# Designing a minibinder for a Phaeodactylibacter DUF2383 domain-containing protein

Target sequence: MTNPQEVIDALNDLLQQNVDARQGYEKARSDVEQSILESYLTDKVVQRQAFIEAITQEIITLGGSAKRETTVKGSLHHSWIDIKSALSSNDEEAVFEECVRGEKNSLKTYNKLLENTSWPASTKTMVLRQRDQIKVDLERADAMADALN

Starting binder: SEEEARDMTRIRKNLLPFLQDQLQALQNSGDTSPRTQEAIKWLQMVISRIKAKLRRAAEEAARQ

Folding the sequences together gives this model.
Amino acid sequence: MTNPQEVIDALNDLLQQNVDARQGYEKARSDVEQSILESYLTDKVVQRQAFIEAITQEIITLGGSAKRETTVKGSLHHSWIDIKSALSSNDEEAVFEECVRGEKNSLKTYNKLLENTSWPASTKTMVLRQRDQIKVDLERADAMADALN
Amino acid sequence: SEEEARDMTRIRKNLLPFLQDQLQALQNSGDTSPRTQEAIKWLQMVISRIKAKLRRAAEEAARQ
């Protein structure tokens, strides 16, 4: 009886995390001058928008209501705040280090919800694909930060 | 740690061809804008550093 609502609630948690992440990447993109960083951050904004759209569609398909608002006080919404601070230093390594931290937080949330939620098969496939893309992005950001150190 | 070092070597080996493809695409684009030239120089520097780190890791592994 509560199983469908449990899935909708988990998807809304992922949705809000992705909205906050997209906003953080958008702000970071507007602050960078270096074209490779701008391109990288643009790709992250596009990816997060695609995740948001897929999650929203799954919520609607399950009969739920998507909550696309930036997170309220006490949420995980500020996992990306430090990207803004790093960009003020004009330091490419620091940008990738903050991306690593943000992607680690995203990965933890995806893994926690995958472990603790009873997903319909198609929904789980979508969430797993998004998690795997985040893991690849984390690895790339980590190697970039290391190379720039 | 040794596990972290092996993971980073694997990640660098996978990242290197991706960056080299991006560099080649920019060089082949015919775009001579200052922004594109900056990106080329930046990619060349990063690729060089990743290669140096991979070379050092191979030398260290050979001593063991």

Every structure and outcome here is a computer prediction, with no laboratory measurement behind it.

## Trial 1: Lys8 and Phe39

Problem: In the binder, is lysine in place of Met8, with phenylalanine in place of Ala39, harmful or helpful?

Solution: Harmful, by prediction, so the starting design remains the incumbent, or best so far. Met8 on helix 1 rests against target Ala143, and Ala39 on helix 2 against target Ile36. The variant cannot be placed reliably; charge or bulk may disturb these nonpolar contacts.

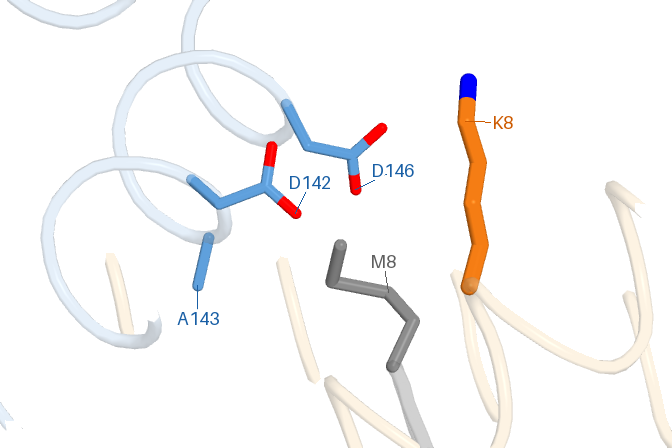
Lysine in place of Met8 near target Asp142, Ala143 and Asp146, with old side chains gray, new ones orange and target residues blue. Here and below, any dashes link polar atoms that lie close in one sampled model; the text counts only contacts that most of the models share.

## Trial 2: His38 and Phe46

Problem: Good or bad for predicted binding: histidine in place of Glu38 and phenylalanine in place of Val46?

Solution: Bad, the prediction says. Binder Glu38 has no stable contact, while Val46 meets target Met144. A ring may crowd that spot, but the variant's placement is too uncertain to tell.

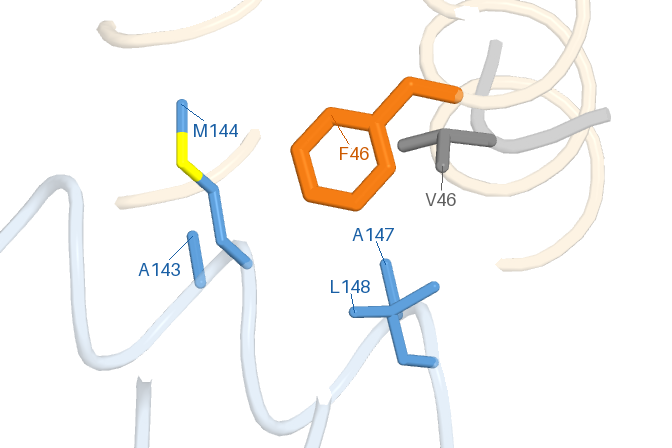
Phenylalanine in place of Val46, near target Met144 and Ala147.

## Trial 3: Met11, Trp12, Arg38 and Ile43

Problem: Do methionine in place of Ile11, tryptophan in place of Arg12, arginine in place of Glu38 and isoleucine in place of Leu43 affect modelled binding at all?

Solution: Yes, they are predicted to weaken it. In the incumbent, Ile11 touches target Glu139, Leu43 touches target Ile36, and Arg12 forms a salt bridge with target Asp146. Tryptophan cannot make that bridge, one possible reason no dependable complex emerges.

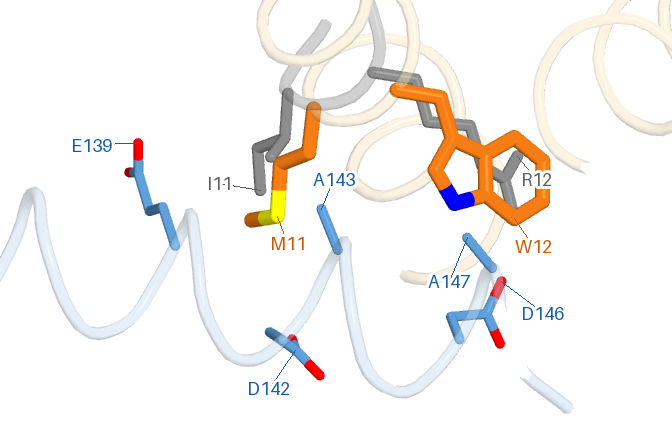
Methionine in place of Ile11 and tryptophan in place of Arg12, near target Glu139 and Asp146.

## Trial 4: Ile15 and Lys35

Problem: Is isoleucine in place of Leu15, with lysine in place of Arg35, expected to cost any binding?

Solution: Yes, predicted binding falls. Leu15 lies against target Ala143 and Met144; Arg35 touches target Ser35 and pairs with target Glu38. Both replacements preserve chemistry, yet the docking becomes uncertain, so shape may matter.

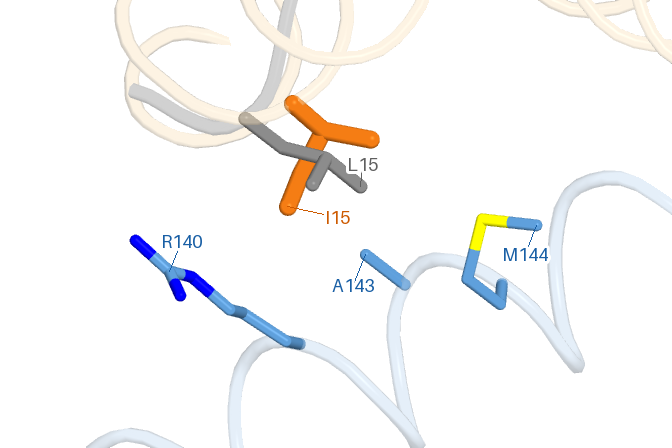
Isoleucine in place of Leu15, near target Ala143 and Met144.

## Trial 5: Ile38 and Leu50

Problem: Is the target predicted to be bound less tightly with isoleucine in place of Glu38 and leucine in place of Ile50?

Solution: Yes, less tightly in the model. Of the two, only Ile50 has a regular partner, target Ala147. The variant has no trustworthy placement, leaving the cause open.

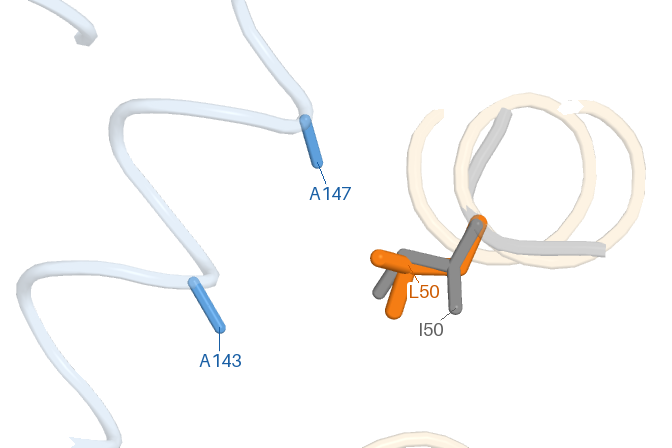
Leucine in place of Ile50, laid onto the earlier design's pose near target Ala143 and Ala147.

## Trial 6: Tyr18 and Phe42

Problem: Is the effect on computed affinity of tyrosine in place of Phe18 and phenylalanine in place of Trp42 positive, negative or null?

Solution: Strongly positive, by prediction, making this the incumbent. On helix 1, Tyr18 keeps the contact with target Arg140. On helix 2, Phe42 retains target Ile36, Met144 and Leu148, while trading target Phe96 for Gln34 and Glu92. The smaller ring may fit this largely hydrophobic patch better, though tyrosine could also contribute.

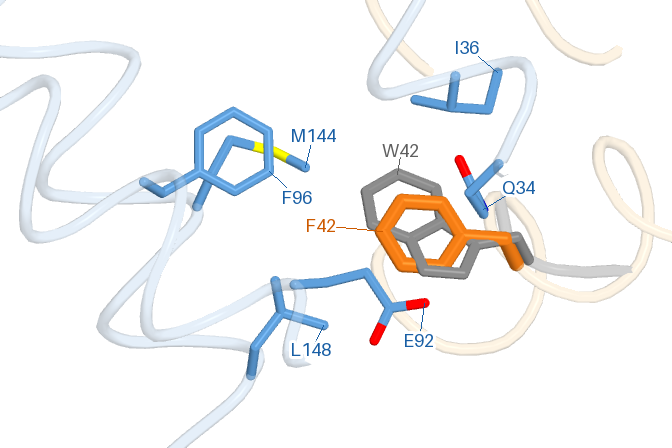
Phenylalanine in place of Trp42, among target Ile36, Glu92, Phe96, Met144 and Leu148.

## Trial 7: Glu6 and Ile54

Problem: Is glutamate in place of Arg6, with isoleucine in place of Leu54, harmful or helpful?

Solution: Helpful, by prediction, and both carry forward. Neither position holds the target before or after, and binder Met8 loses a contact with target Asp142. The contacts do not explain the gain.

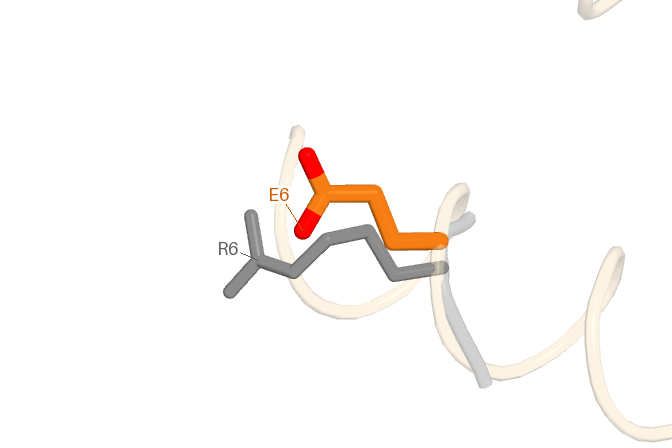
Glutamate in place of Arg6, with no target residue close enough to draw.

## Trial 8: Lys2 and Gly39

Problem: Good or bad for predicted binding: lysine in place of Glu2 and glycine in place of Ala39?

Solution: Good, the model suggests, and this becomes the incumbent. Position 2 makes no lasting contact either way. Ala39 presses against target Ile36, whereas glycine only grazes it and target Ser35. Removing the methyl group may let helix 2 settle more comfortably.

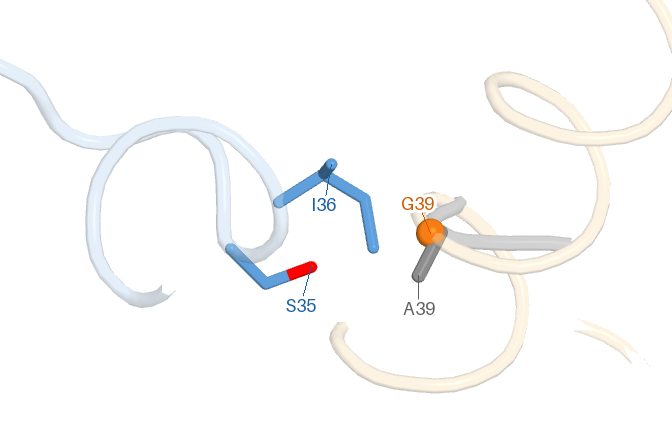
Glycine in place of Ala39, beside target Ser35 and Ile36.

## Trial 9: Lys11, Arg41, Thr50 and Lys55

Problem: Do lysine in place of Ile11, arginine in place of Lys41, threonine in place of Ile50 and lysine in place of Arg55 change modelled binding at all?

Solution: Yes, they strengthen predicted binding, and all four are kept. Lys11 still touches target Glu139 and adds a salt bridge to target Asp142, plausibly suiting this acidic stretch better than isoleucine. Thr50 only brushes target Ala147, while positions 41 and 55 remain without partners. Binder Lys53 gains a hydrogen bond to the backbone of target Asp146. No single replacement can claim the credit.

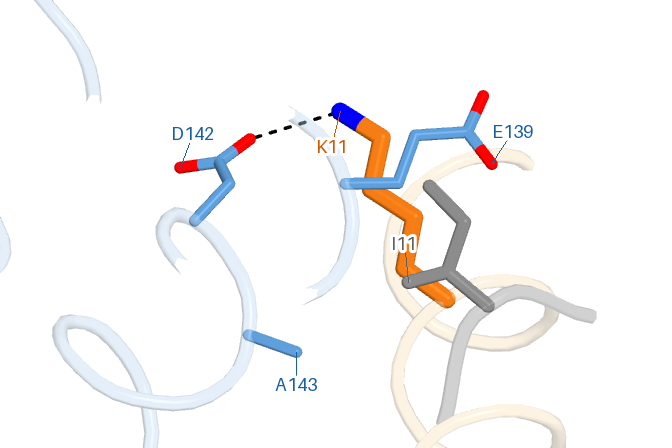
Lysine in place of Ile11, near target Glu139 and Asp142.

## Trial 10: Leu10 and Thr15

Problem: Is leucine in place of Arg10, with threonine in place of Leu15, expected to cost any binding?

Solution: No, predicted binding roughly holds, and the incumbent stays. The salt bridge from Arg10 to target Glu139 disappears, but binder Asn14 now hydrogen-bonds to that glutamate, perhaps compensating. Thr15 keeps target Ala143 and exchanges target Met144 for Arg140.

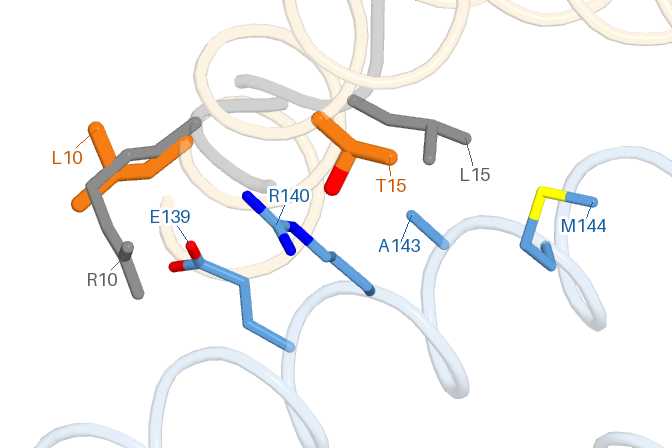
Threonine in place of Leu15 and leucine in place of Arg10, near target Glu139, Arg140, Ala143 and Met144.

## Trial 11: Met26, Gln35, Leu42 and Ala43

Problem: Is the target predicted to be held less tightly with methionine in place of Leu26, glutamine in place of Arg35, leucine in place of Phe42 and alanine in place of Leu43?

Solution: Yes, less tightly in the model. Met26 gains contact with target Ile36, but Ala43 scarcely reaches it. Gln35 loses the salt bridge to target Glu38, and Leu42 loses target Gln34 and Leu37. Together, these losses probably loosen helix 2.

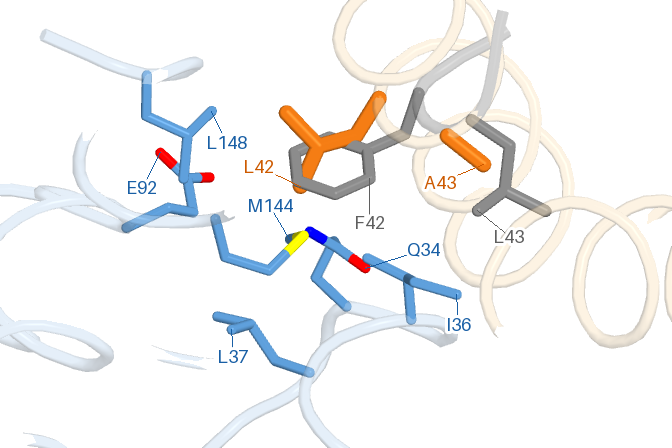
Leucine in place of Phe42 and alanine in place of Leu43, near target Gln34, Ile36 and Leu37.

## Trial 12: Thr42 and Trp49

Problem: Is the effect on computed affinity of threonine in place of Phe42 and tryptophan in place of Arg49 positive, negative or null?

Solution: Negative, by prediction. Phe42 spans target Gln34, Ile36, Leu37, Glu92 and Leu148; threonine reaches only Ile36, probably leaving the patch underfilled. Trp49 leans on target Asp146 and Ala147 but lacks arginine's hydrogen bond to the latter's backbone.

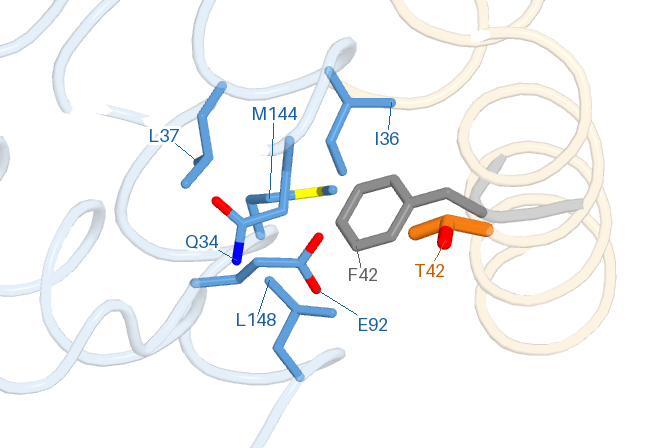
Threonine in place of Phe42, near target Ile36, Leu37 and Leu148.

## Trial 13: Arg15 and Asn35

Problem: Is arginine in place of Leu15, with asparagine in place of Arg35, harmful or helpful?

Solution: Very harmful, the prediction says. Arg15 forms salt bridges with target Glu139, Asp142 and Asp146, but leaves target Met144, and binder Arg10 loses its own bridge. Asn35 cannot pair with target Glu38. The new charge pairs apparently fail to repay these losses.

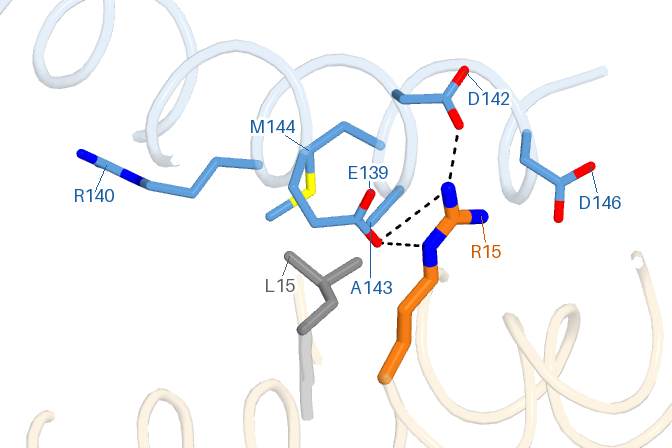
Arginine in place of Leu15, near target Glu139, Asp142, Met144 and Asp146.

## Trial 14: Ala39 and His53

Problem: Good or bad for predicted binding: alanine in place of Gly39 and histidine in place of Lys53?

Solution: Bad, as modelled. Alanine restores the contact with target Ile36, while binder Phe42 shifts from target Leu37 to Met144. Histidine, shorter and mostly uncharged, loses lysine's salt bridge and backbone hydrogen bond to target Asp146. Either replacement could be responsible.

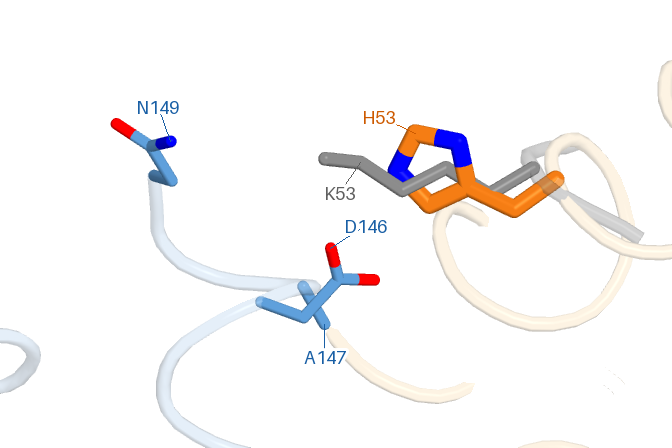
Histidine in place of Lys53, near target Asp146.

## Trial 15: Trp38 and Ala45

Problem: Do tryptophan in place of Glu38 and alanine in place of Met45 do anything to modelled binding?

Solution: Yes, predicted binding weakens greatly. Binder Glu38 only skims target Gln34; tryptophan reaches target Ile36 and Glu92, perhaps crowding binder Phe42, which loses target Gln34 and Leu37. Alanine also gives up methionine's hydrophobic contact with target Leu148.

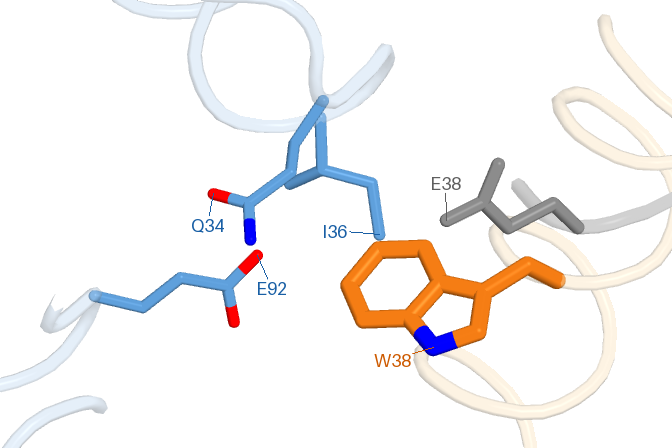
Tryptophan in place of Glu38, near target Gln34, Ile36 and Glu92.

## Trial 16: Thr11, Phe18, Ala46 and Ala49

Problem: Are threonine in place of Lys11, phenylalanine in place of Tyr18, and alanine in place of both Val46 and Arg49 expected to cost any binding?

Solution: Yes, a large loss is predicted. The original side chains engage target Asp142, Arg140, Met144 and Ala147, respectively. Trimming them all may remove too much support, as no reliable arrangement emerges.

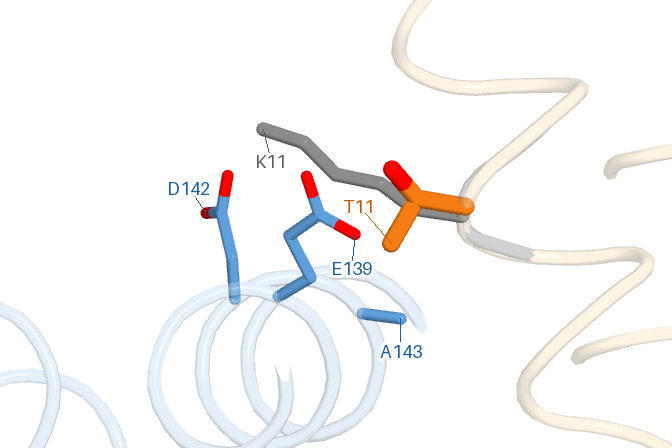
Threonine in place of Lys11, laid onto the earlier design's pose near target Glu139 and Asp142.

## Trial 17: Phe10, Ser11, Gln49 and Arg53

Problem: Is the target predicted to be bound less tightly with phenylalanine in place of Arg10, serine in place of Lys11, glutamine in place of Arg49 and arginine in place of Lys53?

Solution: Yes, less tightly by prediction. Phe10 and Ser11 touch target Glu139, but the salt bridges to it and target Asp142 vanish. Gln49 loses the backbone hydrogen bond to target Ala147. Arg53 keeps target Asp146 and adds target Ala147 and Asn149, apparently too little to compensate.

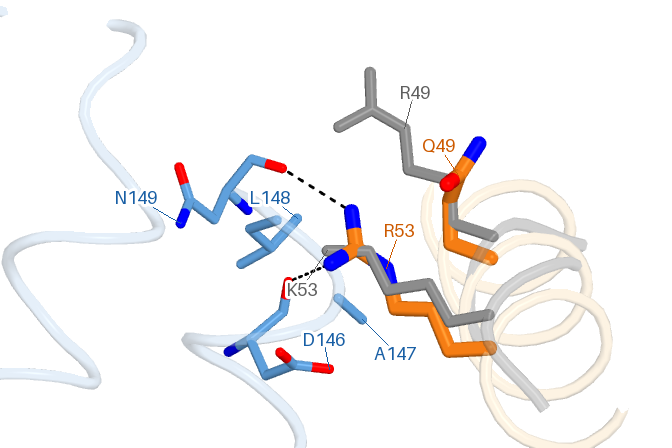
Arginine in place of Lys53 and glutamine in place of Arg49, near target Asp146, Ala147 and Asn149.

## Trial 18: Asn9 and Gly25

Problem: Is the effect on computed affinity of asparagine in place of Thr9 and glycine in place of Ala25 positive, negative or null?

Solution: Essentially null in the model, so the incumbent stays. Neither helix 1 position engages the target before or after, which probably explains the tolerance.

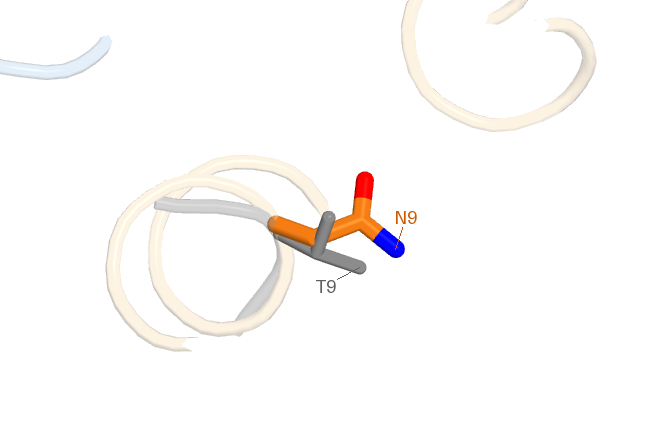
Asparagine in place of Thr9, with no target residue close enough to draw.

## What this target wants

The best design comes from trial 9, includes the replacements from trials 6, 7 and 8, and is predicted to bind far better than the start.

Final binder: SKEEAEDMTRKRKNLLPYLQDQLQALQNSGDTSPRTQEGIRFLQMVISRTKAKIKRAAEEAARQ

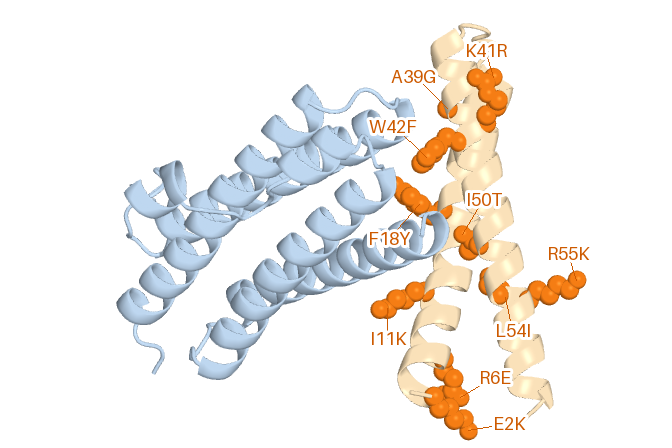
The final complex, with the target pale blue, the binder pale orange and side chains that differ from the start as orange spheres.

The predictions favor a hydrophobic center. Binder Phe42, Leu43 and Met45 cover the patch around target Ile36, Leu37 and Leu148, while binder Leu15, Leu19 and Val46 meet target Met144. Beside them, binder Tyr18 lies against target Arg140, and glycine suits position 39.

Around this center they favor long, positive side chains: binder Lys11 for target Asp142, Arg12 and Lys53 for target Asp146, Arg35 for target Glu38, and Arg49 for the backbone of target Ala147. Binder Arg10 and Leu15 appear more negotiable.

They discourage large rings at binder positions 38, 39 and 46, shrinking Phe42, placing arginine at 15, and stripping away several charged contacts together. Because every trial combines replacements, each single-position preference remains an inference.